The target was a fibronectin type-III domain-containing protein from Euteleosteomorpha.

Target sequence: MDPPKEMTVSYATEDSVTISWLRPFAPFDYYKMSCQSARGPVDSVVIDNNVTNYTLSSLHSATEYEINLNAVRGSQESKSITTSVFTGLTSDPLLSFLTPYDPVLPQL

Starting nanobody binder, numbered sequentially like the target: EVQLVESGGGVVQPGGSLRLSCVASRIIFSRTIMAWYRQTPGNQRDWLATISQSGGIYYADSVKGRFTVSRDNAKNTVYLQMNSLRPEDTALYYCRDDNYYYWGQGTLVTVSS

The predicted pose of the binder on its target:
């Protein structure tokens, strides 16, 4: 069975990350997502097969996580796909608008 | 050092019911994905049911409608209610932690007339 495809980080805060992906082609029952860091692994979660995004919560701030995602059908699991994310800061270029005279306007 | 201990197996007649329990220790049980498997002699372990940390539930087609999985996080316990038992349900029943893949020792269920 094929894995999920094109996993990306849509959004991150200091204690959460939102992940998006594309559905595998083969039939499956659910997704399993996990994350790991130097502080130790975070527990895995089950995600319904009818969605392609998910928010992991209760993460440590300012921490790099490795996010793994695979599809499950009964006792069979696909290979995982992997991405990395950093909590606590955003790479949003709009952070540059926090310079001296530009209050953060609603575009954030 | 996770320990999983199944109990509640025994001998029942066809059409009967049993409730299996699996008590987990040394894990944060409310954050675990738990599953039930069974193994018949000469065969691989077969998946039966999974219950997620949030209470999502998934069954194998062979047991859907007859078996019910549930959990009690206050007791660190997952249950398998087995109804309408058949001779082919005779097996060693295991619980498993799907986060770290720890197995219990198993509890035997025998369905015979």

All structures and binding effects described here were computed rather than measured.

With D98Y/N99H applied to the binder's CDR3, predicted binding weakened greatly relative to the starting design. The backbone of D98 had hydrogen-bonded to target K32, and N99 had grazed target D43 and S44. The candidate could not be placed reliably, leaving the fate of these contacts unknown, and it was discarded.

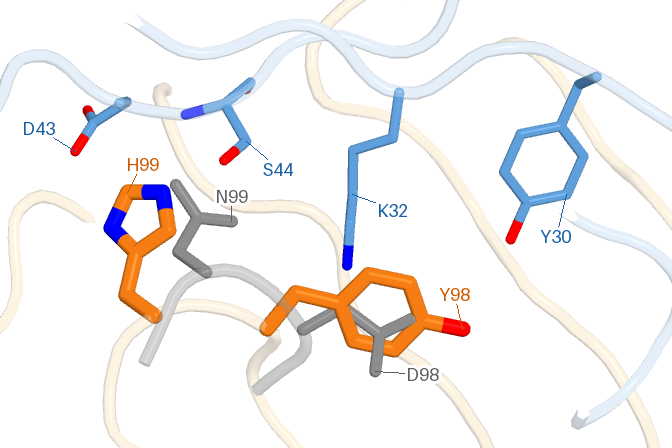
D98Y/N99H on the earlier pose, with old side chains gray, new ones orange and target Y30, K32, D43 and S44 blue. These views use one predicted model apiece and draw its polar contacts as dashes; the description keeps to bonds found in a majority of the models.

The complex bearing Q53S/Y101G was predicted to be looser than the starting one. In CDR2, binder Q53 had rested against target V45, while Y101 in CDR3 had hydrogen-bonded to target K32 and E77. No dependable pose emerged, although glycine has no side chain to supply those bonds. The starting design was retained.

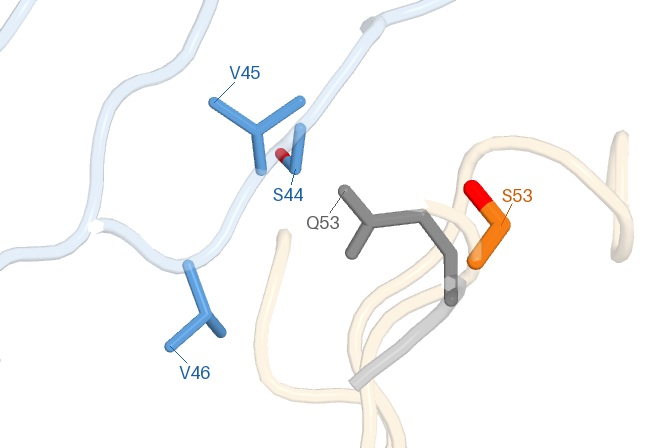
Q53S beside target S44, V45 and V46.

G56Q/Y58F, both in CDR2, came out far ahead in the predictions and became the best design so far. Q56 brushed target V46, where glycine had made no steady contact. F58 kept the tyrosine's packing against target Y30 and V46 but gave up its hydrogen bond to D48. That bond was evidently dispensable, and a nonpolar ring may have suited this aromatic and aliphatic patch.

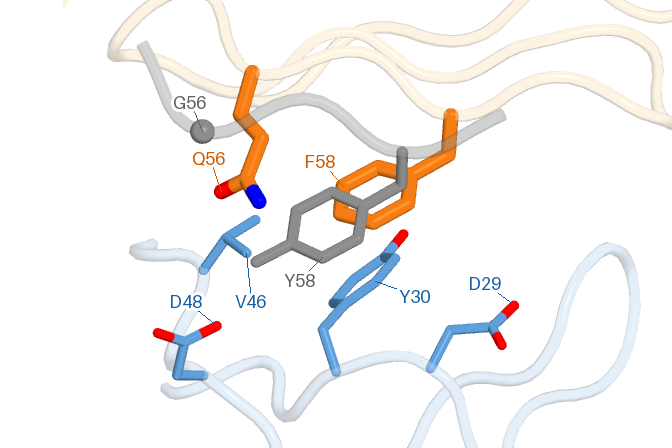
G56Q/Y58F with target D29, Y30, V46 and D48.

For this binder, S52Q/D98I severely hindered predicted binding and was dropped. Binder S52 had lain against target V46, and D98 had kept its backbone bond to target K32 while sitting near the like-charged E77. Removing that charge might have seemed attractive, but the candidate had no reliable pose, and neither substitution could be blamed alone.

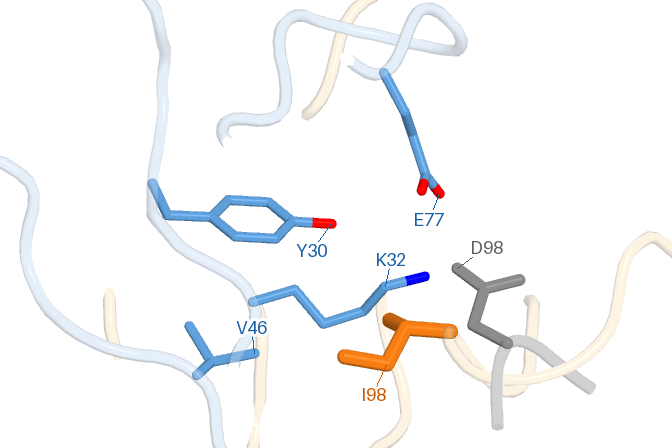
D98I near target Y30, K32, V46 and E77.

When I28T/S52G was introduced, modelled binding strengthened greatly, and both substitutions were carried forward. In CDR1, packing of I28 against target P41 gave way to light contact of T28 with P41 and D43, while G52 only skimmed target V46. Binder Q56, however, now pressed against V46, and F58 reached target D29. Removing the side chain at 52 may have let CDR2 settle closer.

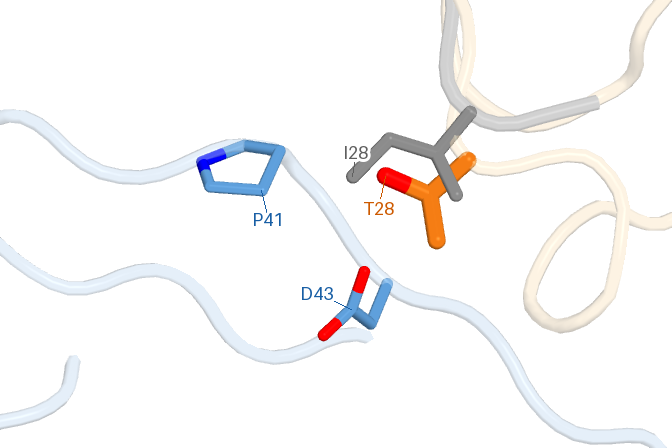
I28T beside target P41 and D43.

The complex with Q53D/Y100H was predicted to be tighter, making it the best design so far. Binder D53 preserved the packing against target V45 and added a hydrogen bond to the backbone of V46, plausibly because a short carboxylate suits an exposed strand edge. H100 stayed against target V42 but lost the tyrosine's bond to its backbone. Elsewhere, binder R31 gained a hydrogen bond to the backbone of target S57, and binder N99 settled against target S44.

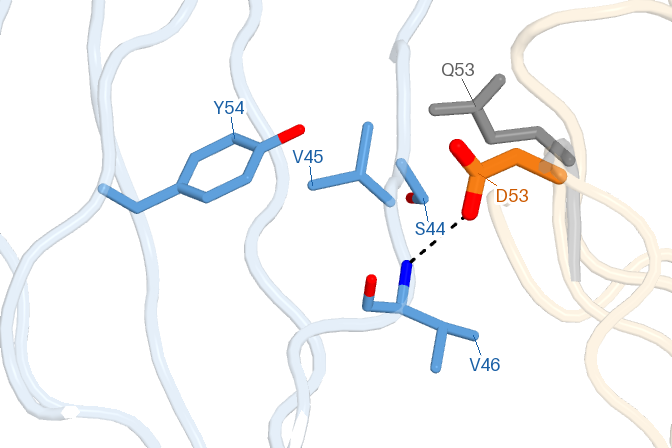
Q53D with target S44, V45, V46 and Y54.

T28H/F58Y fell behind the best design so far in predicted binding and was not kept. Binder H28 leaned on target P41, whereas threonine had only grazed D43. Y58 retained target D29 and Y30 but lost V46. The added hydroxyl may have been unfavorable there, though the histidine could equally have been responsible.

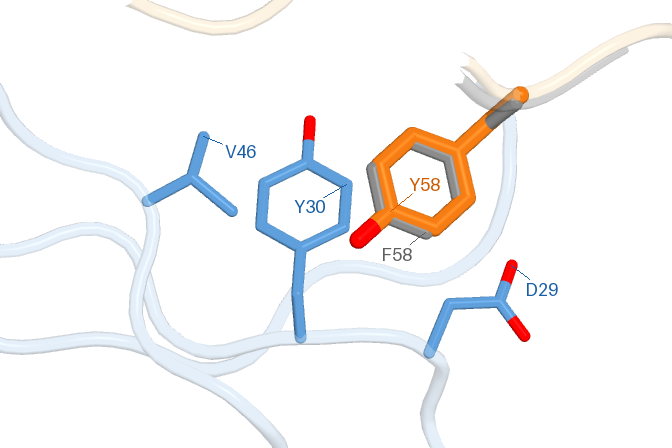
F58Y against target D29, Y30 and V46.

R31Y/F58L was expected to impair binding badly and was rejected. Binder R31 in CDR1 had packed against and formed a salt bridge with target D43, paired backbone to backbone with S44, and bonded to the backbone of S57. F58 had covered target D29, Y30 and V46. No trustworthy pose was obtained, but tyrosine lacks the charge for that salt bridge, and leucine lacks the flat ring.

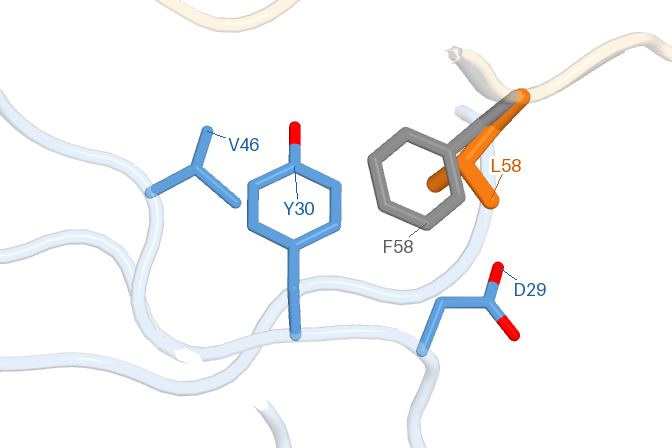
F58L on the earlier pose, near target D29, Y30 and V46.

With D53S/F58M, predicted binding weakened sharply, and the candidate was set aside. The binder shifted, so that S53 hydrogen-bonded to target D43 and S44 instead of engaging V45 and V46, and M58 exchanged target D29 for D48. Framework W47 picked up target D29 and Y30, but binder R31 lost its salt bridge to D43. The new contacts apparently did not compensate for the original alignment.

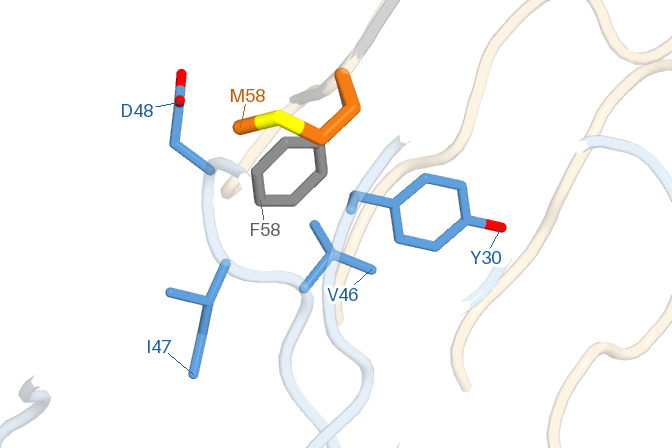
F58M with target Y30, V46, I47 and D48, the old binder laid onto the new pose.

The modelled complex bearing R31K/H100F was much looser, so neither substitution was adopted. Binder K31 preserved the salt bridge to target D43 and the backbone pairing with S44, but not the bond to S57. F100 lay against target V42 as histidine had, while binder N99 lost its packing against S44. Positive charge alone may have been insufficient at 31, where arginine offers more hydrogen-bond donors.

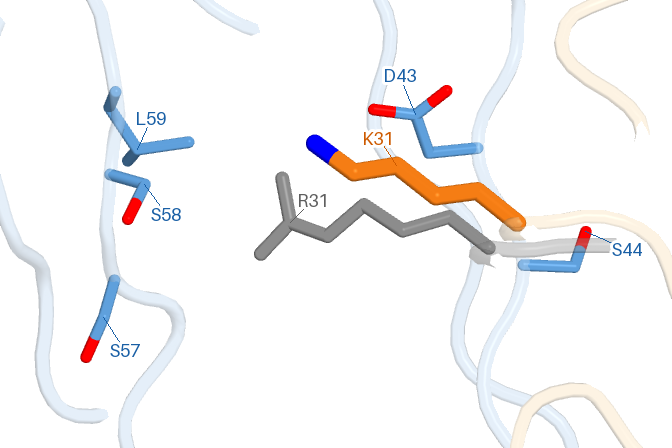
R31K among target D43, S44, S57, S58 and L59.

Q56G/H100Y, which restored two starting residues, was predicted to trail the best design so far and was not retained. Binder G56 lost the glutamine's contact with target V46, while Y100 stayed against target V42 and regained the hydrogen bond to its backbone. That bond seemingly did not offset the reduced coverage of V46, although the two effects were not separated.

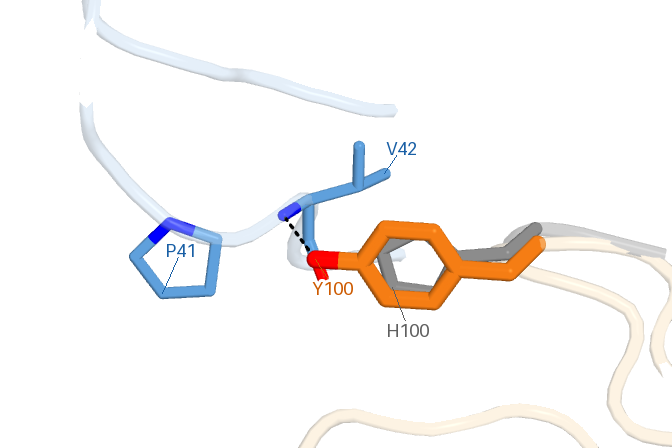
H100Y beside target P41 and V42.

F58Y/Y101E was strongly detrimental to computed binding and was discarded. Here binder Y58 kept the phenylalanine's contacts with target D29, Y30 and V46. E101, however, made no steady contact, whereas tyrosine had bonded to target K32 and E77 and rested against the latter. Binder D98 also lost its bond to K32. Repulsion between the new glutamate and E77 was a plausible cause.

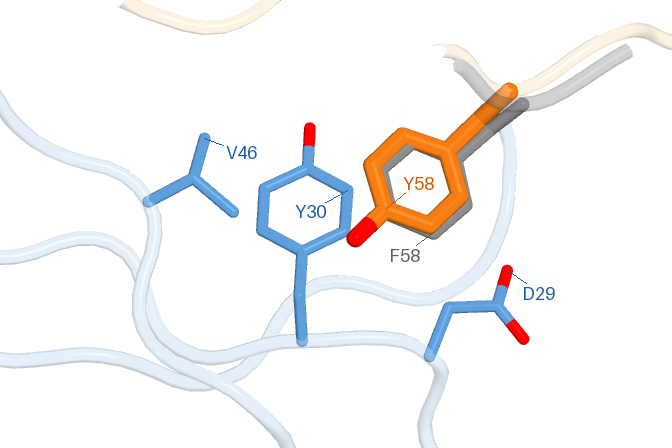
F58Y near target D29, Y30 and V46.

When D53E/F58M was applied, predicted binding declined steeply, and the best design so far stood. Binder D53 had engaged target V45 and the V46 backbone, and F58 had spanned target D29, Y30 and V46. The candidate's placement was too uncertain to interpret. Glutamate keeps the charge but may have been too long, and methionine again removed the ring.

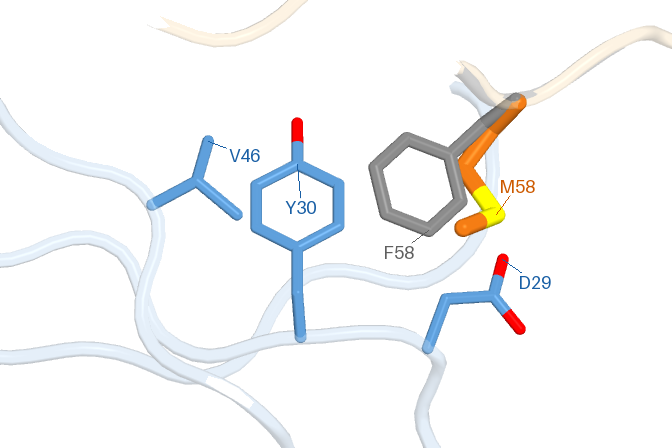
F58M on the earlier pose, beside target D29, Y30 and V46.

F58M/Y101H gave a far looser predicted complex and was also dropped. It altered both the binder's ring over target Y30 and V46 and its tyrosine linking target K32 and E77. Histidine may have been too short to make that link, but without a credible pose this remained conjecture.

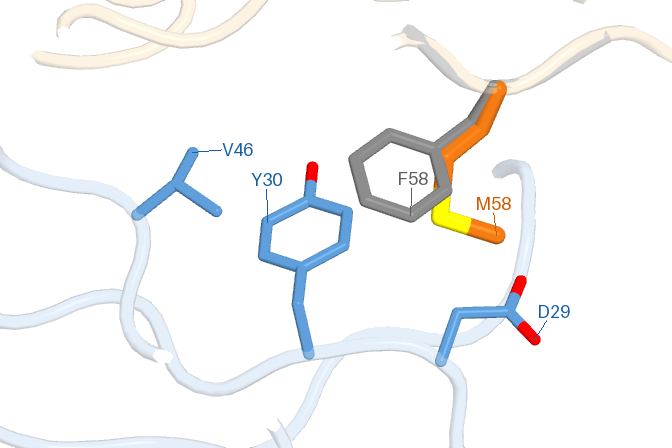
F58M overlaid on the earlier pose, with target D29, Y30 and V46.

F58L/Y101E finished far behind in the predictions and was rejected. In a shifted pose, binder L58 left target D29 and contacted Y30, V46, I47 and D48, while E101 again had no steady partner. Framework Y37 and W47 gained target G74 and D29, respectively, but binder R31 lost its packing against target D43 and its bonds to S44 and S57. Changes in CDR2 and CDR3 thus appeared to disturb CDR1.

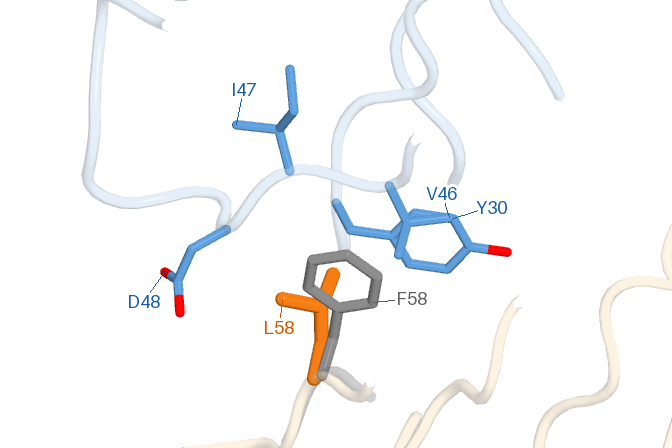
F58L with target Y30, V46, I47 and D48, the old binder placed on the new pose.

For this binder, R31P/F58Y greatly hindered modelled binding and was not kept. Y58 maintained the packing against target D29, Y30 and V46, but P31 held none of the arginine's contacts, and binder N99 lost a hydrogen bond to target S44. Proline has neither a charge nor a backbone NH, which probably made it a poor partner for target D43 and S44.

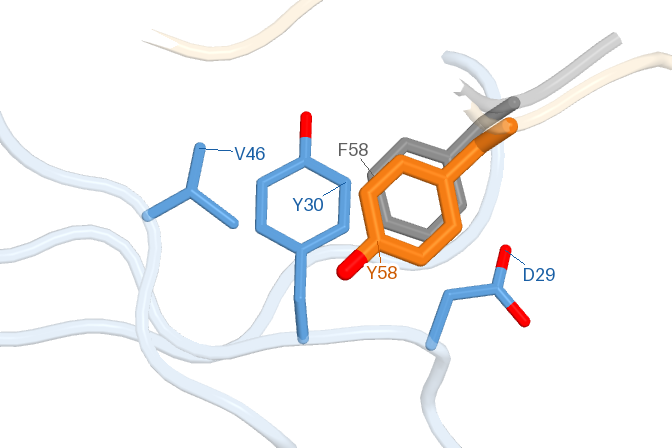
F58Y alongside target D29, Y30 and V46.

With D53Y/R96Y, expected binding weakened greatly, and the candidate was discarded. Binder D53 had fitted against target V45 and V46, whereas R96 in CDR3 had only brushed target E77. No reliable arrangement was found. The rings may have been too bulky, or the loss of a positive charge near E77 may have mattered.

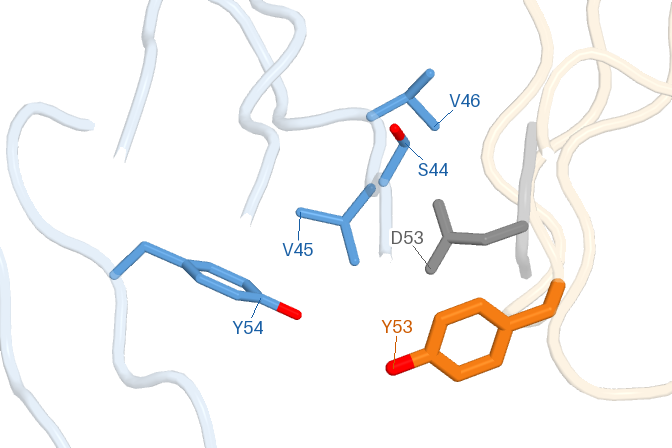
D53Y near target S44, V45, V46 and Y54.

The complex bearing I33L/D98N was predicted to be far looser, and neither substitution was retained. Binder I33 in CDR1 had nestled among target K32, S44, V45 and V46, and the D98 backbone had bonded to K32. Both changes were conservative, and asparagine removed a like charge near target E77, yet no dependable pose resulted. The contacts did not explain so large a loss.

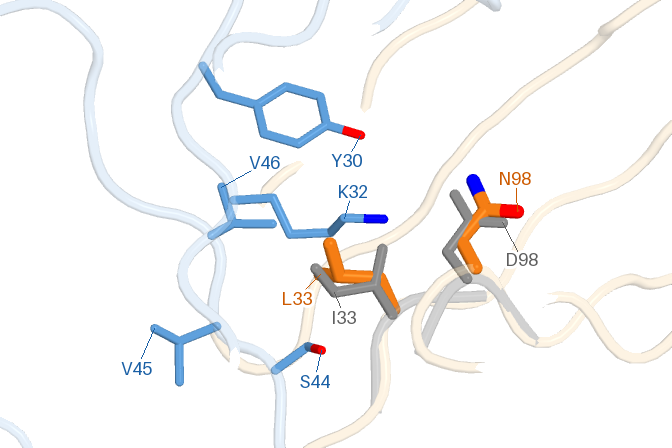
I33L/D98N on the earlier pose, with target Y30, K32, S44, V45 and V46.

The best design overall carried I28T/S52G/Q53D/G56Q/Y58F/Y100H. It had a confidently modelled interface and was predicted to bind far better than the starting nanobody.

Final sequence: EVQLVESGGGVVQPGGSLRLSCVASRITFSRTIMAWYRQTPGNQRDWLATIGDSGQIFYADSVKGRFTVSRDNAKNTVYLQMNSLRPEDTALYYCRDDNHYYWGQGTLVTVSS

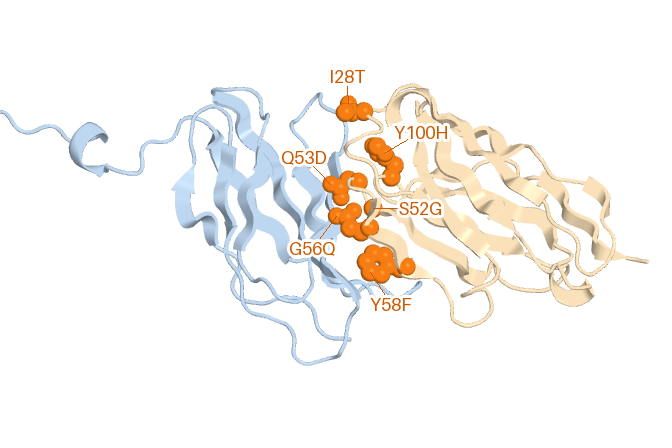
The final complex, with the target pale blue, the binder pale orange and side chains differing from the start as orange spheres.

Since substitutions came in pairs, individual preferences remained inferences. The predictions favored a binder that followed target V42 to V46, with arginine at 31 to engage D43, S44 and S57, isoleucine at 33 against the strand, and a short aspartate at 53 bonding to the V46 backbone. Glutamine at 56 and phenylalanine at 58 covered V46, the ring extending over target D29 and Y30, alongside small residues at binder 28 and 52. In CDR3, the predictions favored asparagine at 99 and histidine at 100 beside target V42, with aspartate at 98 and tyrosine at 101 holding target K32, and the tyrosine also reaching E77. Framework W47, never varied, rested against target G74 and S75. The predictions disfavored candidates that replaced binder R31 or D98, even conservatively, put an aliphatic side chain at 58, enlarged D53, or exchanged Y101 for a smaller or acidic residue.